The target is a DUF6878 family protein from Burkholderia thailandensis, or possibly one domain of it.

Target sequence: MTPGPVAAARSPKSDPILEHNRSVLLEALRQAGACRALISYSGYGDSGNENEVHVFDGEGQDIPAHADVTVAEPSATFVDGRWDRRQVEASMPLRDALSDFADRAVDLHHAGYENNEGGEGEVILDCAANSVRIEHRDFYVESYSTETEL

Starting sequence of the 68-residue minibinder: RRRRKLLRFRLRKEVMLEYARERGFDGFEAYKEARKAAGVSEEEIAEEVQADLDLRIIAAELQAELNQ

Co-folded model of the target and the binder:
């Protein structure tokens, strides 16, 4: 006798490309001998810096991780006055795929962070925990007024 | 890669404003607050905007290739 499903499957509310690439990248990191990847991003003045990608082994050493990986990307063709959208696979260096993944994740969760005072953060892929998270910081300015009569 | 990131920042503002105006709002924050009051999550709103942004980035990259 087999019991029926215990819990309903969660509706995906995430981006399909991000969801797919999450799994692919965690596995590619494991195969490269990594336990964790950290992608640092930052932006200010409606602009952004190039991401810094670090791939660590289980001893905390930053490793080269030269492997290529096949990931999903959005694609479209313009046919008869309409965009025909699809998802395609692209092969690229693992570090480039990690950087692209971080940018898309940040676009979905912290769009506009580069405006005004800007912000920064890290996207962390943890192979042992099978988890991916964003640690994000928005910057702001406070001021205090004083008056001195001469 | 750097080029694509900068293009995304530039185009995102335009997409978000256009998205709001097409739906009768003066800006994206007003649109977002109305959608949230109707029970739509920020994640769902971001997914809608991302689809338009993906298309505009693809179109801009294709145009840049044609200009090379």
């Amino acid at each position: 006798m087999t019991p029926g499903p215990v819990a309903a499957a969660r509706s995906p509310k995430s981006d399909p490309i991000l969801e797919h690439n999450r799994s692919v990248l965690l596995e590619a990191l494991r195969q490269a001998g990594a336990c964790r990847a950290l992608i640092s991003y930052s932006g200010y003045g409606d602009s952004g810096n190039e991401n810094e990608v670090h791939v660590f082994d289980g001893e905390g050493q930053d490793i080269p991780a030269h492997a290529d990986v096949t990931v999903a990307e959005p694609s479209a063709t313009f046919v008869d006055g309409r965009w025909d959208r699809r998802q395609v696979e692209a092969s690229m260096p693992l570090r480039d795929a990690l950087s692209d993944f971080a940018d898309r994740a940040v676009d979905l969760h912290h769009a506009g962070y580069e405006n005004n005072e800007g912000g920064e953060g890290e996207v962390i892929l943890d192979c042992a925990a099978n988890s991916v998270r964003i640690e994000h910081r928005d910057f702001y300015v406070e001021s205090y007024s004083t008056e001195t009569e001469l | 890669r750097r080029r694509r990131k900068l293009l995304r920042f530039r185009l995102r503002k335009e997409v978000m404003l256009e998205y709001a105006r097409e739906r009768g709002f003066d800006g994206f924050e007003a649109y977002k607050e109305a959608r949230k009051a109707a029970g739509v999550s920020e994640e769902e709103i971001a997914e809608e905007v991302q689809a338009d942004l993906d298309l505009r980035i693809i179109a801009a990259e294709l145009q840049a290739e044609l200009n090379q």

The site combines an acidic stretch of target helix (D96, D100, D103, D107), loops around S47 and E114, a patch formed by P12 and L108, and strands bearing P74 and W83. The binder's basic helix 1 faces the acids and neighbouring loops, while its helix 3 runs from target L108 to W83.

Every structure and effect on binding described here is computed, not measured. Each mutant is made from, and compared with, the best design so far, called the incumbent.

## Mutant 1: I58G

Binder I58, in helix 3, rests against target P74, S75 and A76. With I58G, predicted binding suffers, and the mutation is dropped. Glycine only grazes A76. The likely cost is lost nonpolar contact, perhaps compounded by glycine's tendency to loosen a helix.

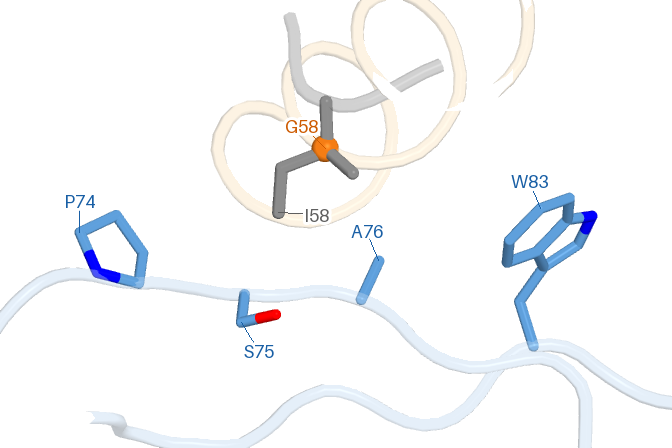
I58G, with the old side chain in gray, the new residue in orange, and target P74, S75, A76 and W83 in blue. The close-ups each come from a single predicted structure, whose polar contacts are dashed; the text counts only contacts that most of the models share.

## Mutant 2: D54E

Binder D54, a turn earlier, lies against target P74 and forms a salt bridge with R104. For the D54E mutant, predicted affinity falls relative to the incumbent, which stands. No reliable pose emerges. Since the charge is unchanged, the extra methylene may put the carboxylate out of position.

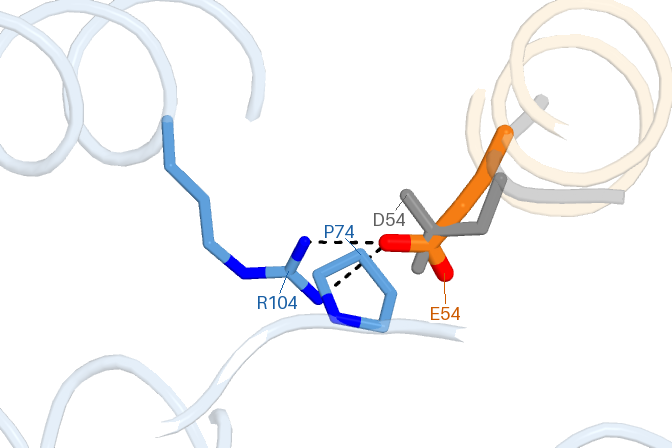
D54E beside target P74 and R104.

## Mutant 3: K5Q, R12N and A59F

Binder K5 hydrogen-bonds to target N51 and the N49 backbone and pairs with D103. Binder R12 pairs with target D107 and E114 and touches A111, while binder A59 meets target W83. With K5Q, R12N and A59F together, the design is predicted to end up binding far worse and is set aside. Its pose is uncertain. Removing positive charges from an acidic site is a plausible cause, but no mutation can be singled out.

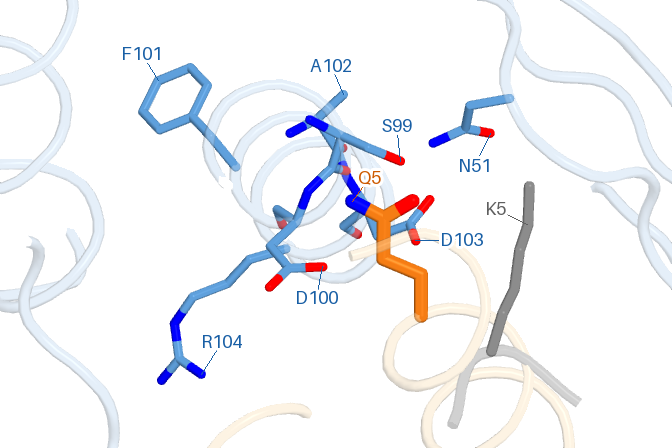
K5Q, laid onto the earlier design's pose, near target N51, D100, D103 and R104.

## Mutant 4: R8N and I58W

Binder R8 forms a salt bridge with target D107, and binder I58 covers the target strand from P74 to A76. Under R8N and I58W, modelled binding suffers greatly, and neither is kept. The mutant cannot be placed with confidence. A lost charge pair, an indole too bulky for the strand, or both could be responsible.

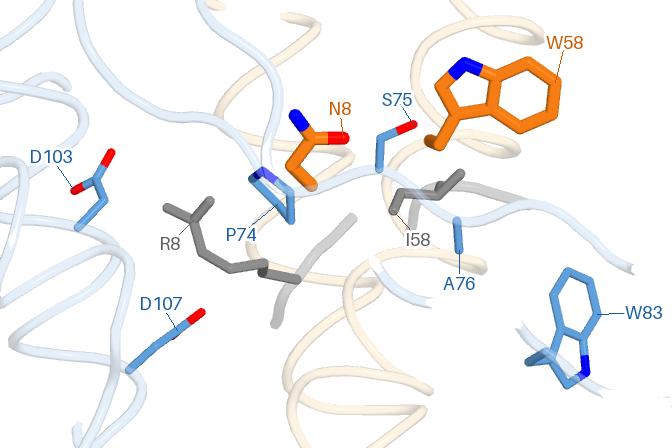
I58W and R8N with target P74, S75, A76, W83, D103 and D107.

## Mutant 5: E47R

Binder E47, in helix 3, contacts target K13 and S14 and hydrogen-bonds to the S14 backbone. For E47R, computed affinity stays about level, so glutamate remains. Arginine instead leans on target K13 and bonds to its backbone. Tolerance of a reversal suggests that charge matters little here.

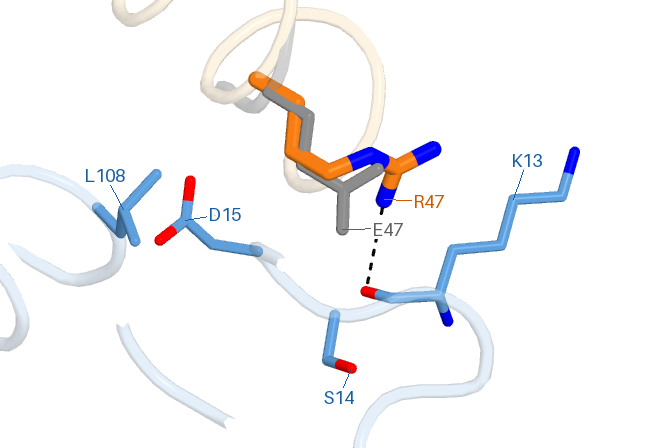
E47R among target K13, S14, D15 and L108.

## Mutant 6: E43L and A59Q

In helix 3, binder E43 only brushes target H109, and binder A59 sits against target W83. As for E43L with A59Q, the design is expected to bind better and becomes the incumbent.

Leucine lightly touches target P12, S14, L108 and H109, and glutamine stays on W83. Target G48 gains a backbone hydrogen bond from binder R2 and loses contact with binder F9. Leucine may suit the partly nonpolar patch better than an acid does, though the paired mutations are not separated here.

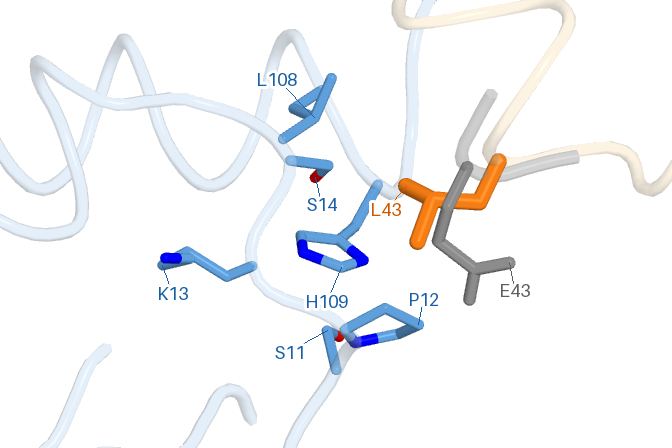
E43L near target P12, S14, L108 and H109.

## Mutant 7: R12E

Binder R12 lies along target D107 and A111, forming a salt bridge with the aspartate. With R12E, predicted binding suffers severely, and arginine is retained. There is no dependable pose, but a carboxylate here would probably be repelled by target D107 and E114.

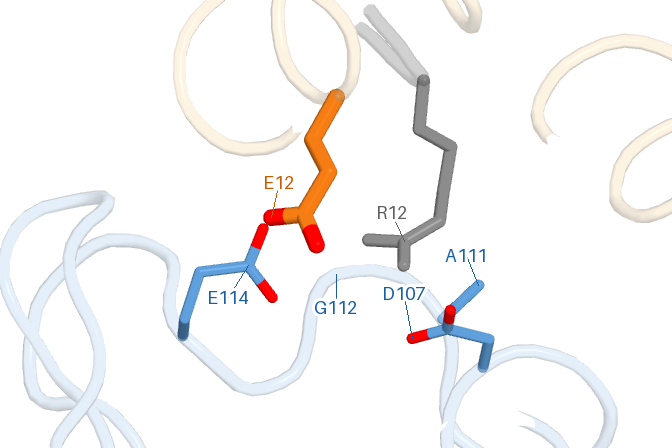
R12E, laid onto the earlier design's pose, with target D107, A111, G112 and E114.

## Mutant 8: I57M

Binder I57, in helix 3, makes no lasting contact with the target. For I57M, predicted affinity rises, and this mutant takes over as incumbent. Methionine makes no lasting contact either, so the interface contacts do not explain the gain.

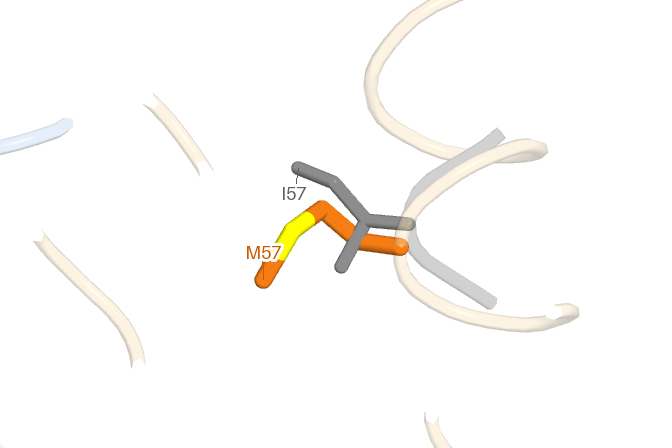
I57M, with no target residue near enough to be drawn.

## Mutant 9: L43A

In the incumbent, binder L43 rests on target P12. After L43A, the design is predicted to bind worse, so leucine stays. Alanine has no stable hold on the target, and binder R8 also loses its salt bridge with target D103. This single change suggests that a larger nonpolar side chain is useful for reaching the patch.

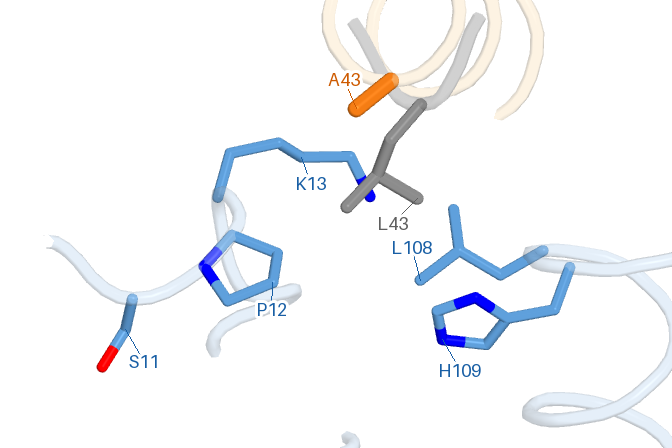
L43A with target S11, P12, K13, L108 and H109.

## Mutant 10: S41D

Binder S41 sits in a loop without any persistent target contact. Under S41D, modelled binding is essentially unaffected, and the incumbent stands. Aspartate finds no partner either and presumably remains in solvent.

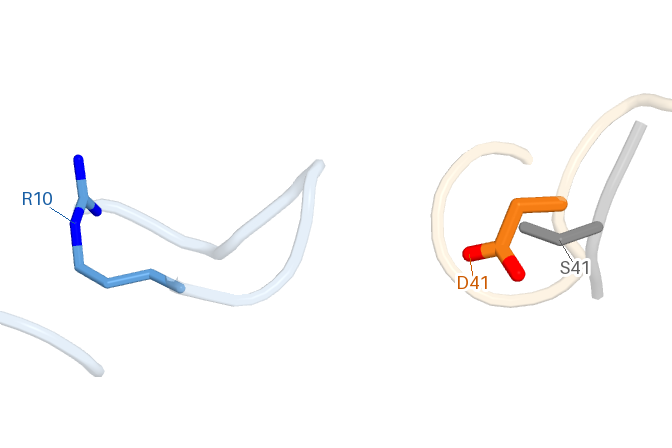
S41D and target R10.

## Mutant 11: E47L

Binder E47 now hydrogen-bonds to target S14. For E47L, computed affinity rises, and the mutation is carried forward. Leucine nestles against target K13, S14, D15 and L108, although binder R8 and Q50 lose their packing against target D103 and L108, respectively. Given that arginine made little difference, this position seems to reward nonpolar fit more than charge or hydrogen bonding.

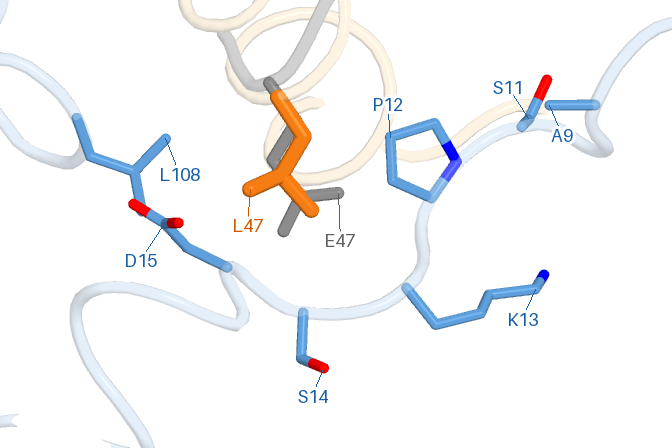
E47L among target P12, K13, S14, D15 and L108.

## Mutant 12: A46L and L47F

Binder A46 scarcely reaches target L108, while binder L47 lies between L108 and the target loop from K13 to D15. As for A46L with L47F, the design is expected to bind worse, and both are discarded.

The new leucine reaches target L108 and phenylalanine adds P12, but binder L43 loses its own contact with L108. The patch may be overcrowded, through either mutation or the pair.

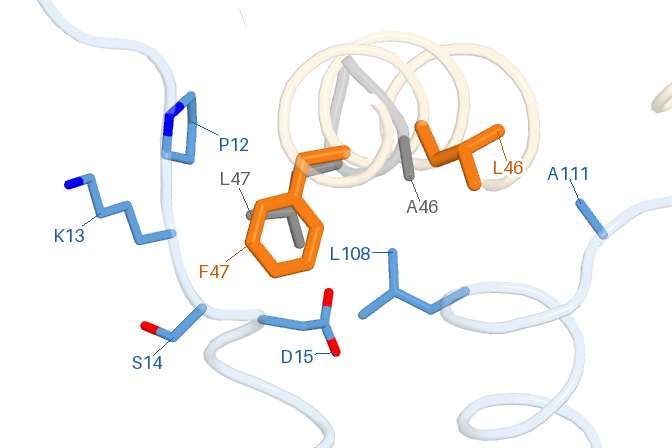
L47F and A46L with target P12, K13, S14, D15 and L108.

## Mutant 13: R2L

Binder R2, at the start of helix 1, hydrogen-bonds to target S47 and the G48 backbone and touches N49. R2L leaves predicted binding about unchanged and is not adopted. Leucine lies against target N49 and E50, and binder E44 parts from target K13. The new packing may offset the loss of hydrogen bonds that were worth little.

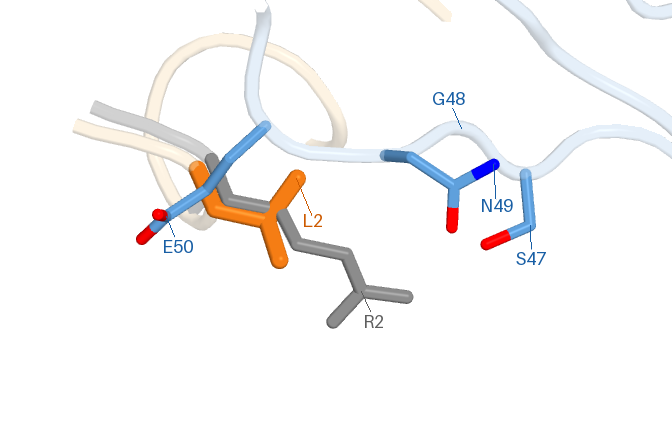
R2L beside target S47, G48, N49 and E50.

## Mutant 14: R12K

Binder R12 pairs with target D107 and E114 and presses against D107 and A111. For R12K, predicted affinity falls, and the incumbent holds. Lysine keeps the salt bridges but loses the packing, and binder R2 and L6 give up contacts with the target's S47 to N49 loop. Positive charge alone seems insufficient: arginine's reach and flat guanidinium may help seat helix 1.

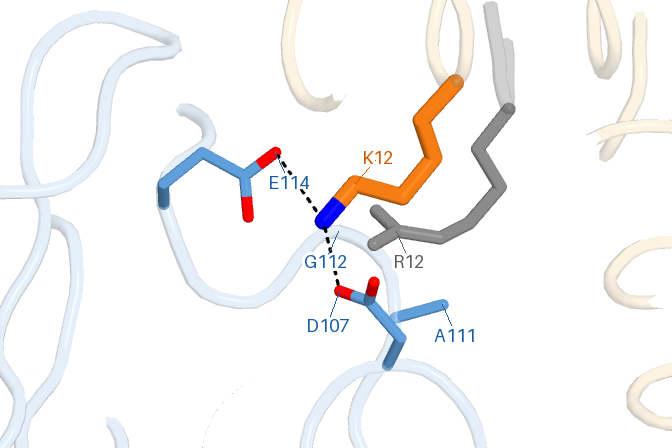
R12K with target D107, A111, G112 and E114.

## Mutant 15: L6N, Q50N and Q59D

Binder L6, Q50 and Q59 rest against target S47, R104 and W83, respectively. With L6N, Q50N and Q59D, the design ends up binding better in the model, and all three enter the incumbent.

Binder N6 hydrogen-bonds to the target G48 backbone and binder N50 to target D107. Binder D59 stays on target W83, though binder L62 leaves it. Trading packing for directed hydrogen bonds may suit these polar surfaces, but the credit belongs to the set.

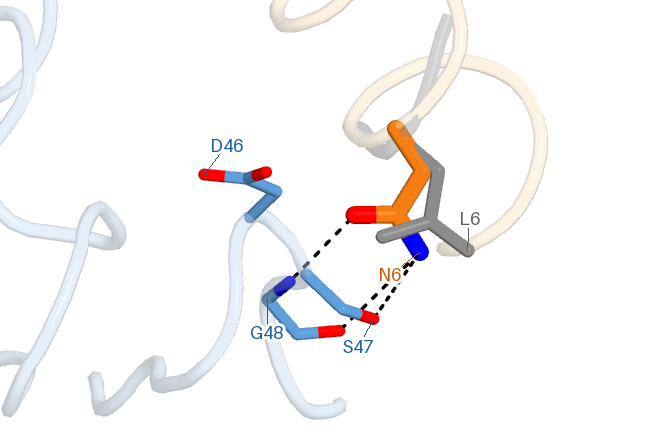
L6N beside target D46, S47 and G48.

## Mutant 16: D54N

Binder D54 still touches target P74 and pairs with R104. With D54N, computed binding suffers, so aspartate stays. The similarly sized amide keeps the P74 contact but loses the salt bridge. Taken with D54E, this suggests that the position needs both a negative charge and a short side chain.

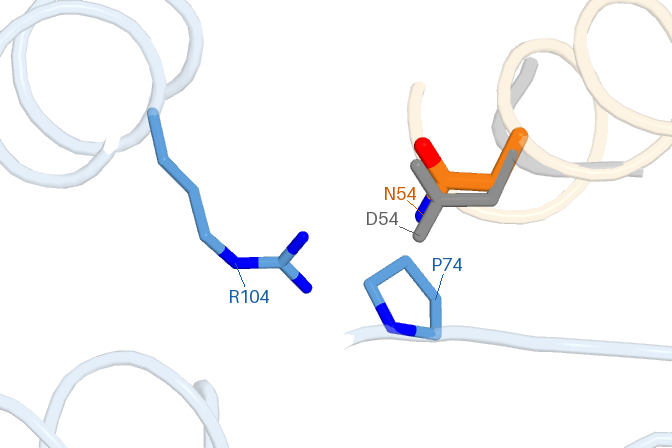
D54N beside target P74 and R104.

## Mutant 17: K5R and F9A

Binder K5 touches target G48, bonds to N51 and the N49 backbone, and pairs with D103. Binder F9 lies against target S47, Y113 and E114. For K5R with F9A, predicted affinity falls, and neither is kept.

Arginine preserves the lysine's contacts and adds a bond to the target G48 backbone, whereas alanine only skims target E114. Binder R1, R2 and K13 also lose contacts. The missing aromatic ring is the likelier cause, although K5R may contribute.

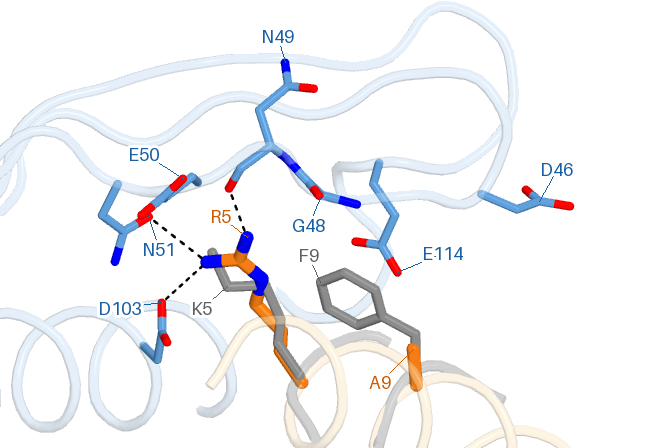
K5R and F9A with target G48, N49, N51, D103 and E114.

## Mutant 18: K13R

Binder K13, in helix 1, pairs with target D46 and hydrogen-bonds to N115. As for K13R, the design is expected to bind about as well as before, and lysine remains. Arginine still touches target D46 but moves its salt bridge to E114, apparently an even exchange.

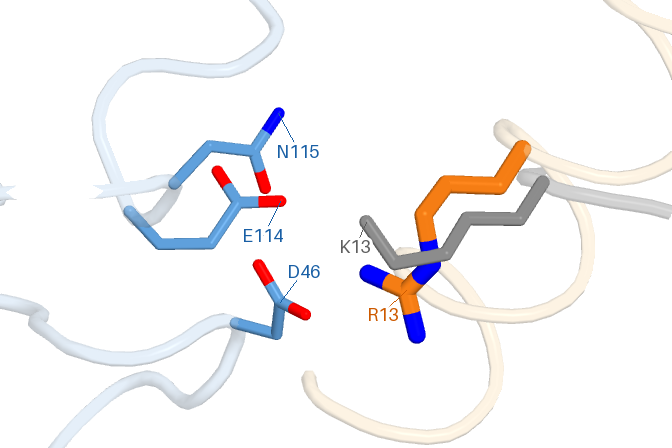
Binder K13R with target D46, E114 and N115.

## The final design

The best design is mutant 15, predicted to bind far better than the start, with a confidently modelled interface. It carries L6N, E43L, E47L, Q50N, I57M and A59D, the last by way of glutamine.

Final sequence: RRRRKNLRFRLRKEVMLEYARERGFDGFEAYKEARKAAGVSELEIALEVNADLDLRMIDAELQAELNQ

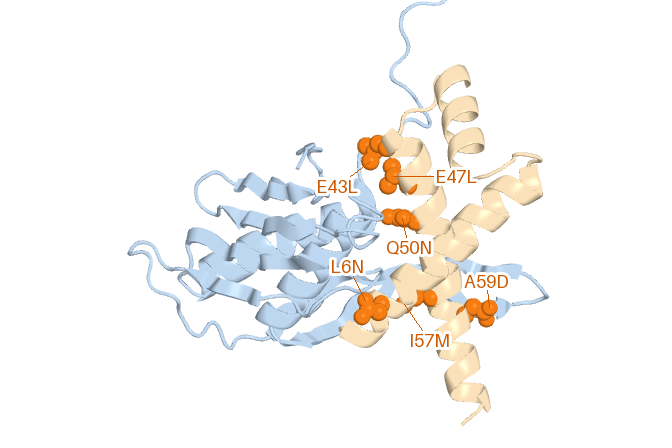
The final complex, with the target in pale blue, the binder in pale orange, and side chains that differ from the start as orange spheres.

## What the target wants

Along binder helix 1, the predictions favor positive side chains facing the target's acids. The clearest case is arginine at 12, against target D107 and A111. Binder K5, R8 and the aromatic F9 also look worth keeping, though they are changed only in combinations. Binder positions 2 and 13 tolerate the substitutions tried.

Along helix 3, the predictions favor leucines at 43 and 47 for the target's P12 and L108 patch, aspartate at 54 for target R104, and isoleucine at 58 over target P74. Asparagines at binder 6 and 50 with aspartate at 59 are favored as a group, and methionine at 57 for reasons the contacts do not reveal.

They argue against placing an acid or even lysine at binder 12, lengthening or neutralizing 54, stripping back 43 or 58, and enlarging 46 and 47 together.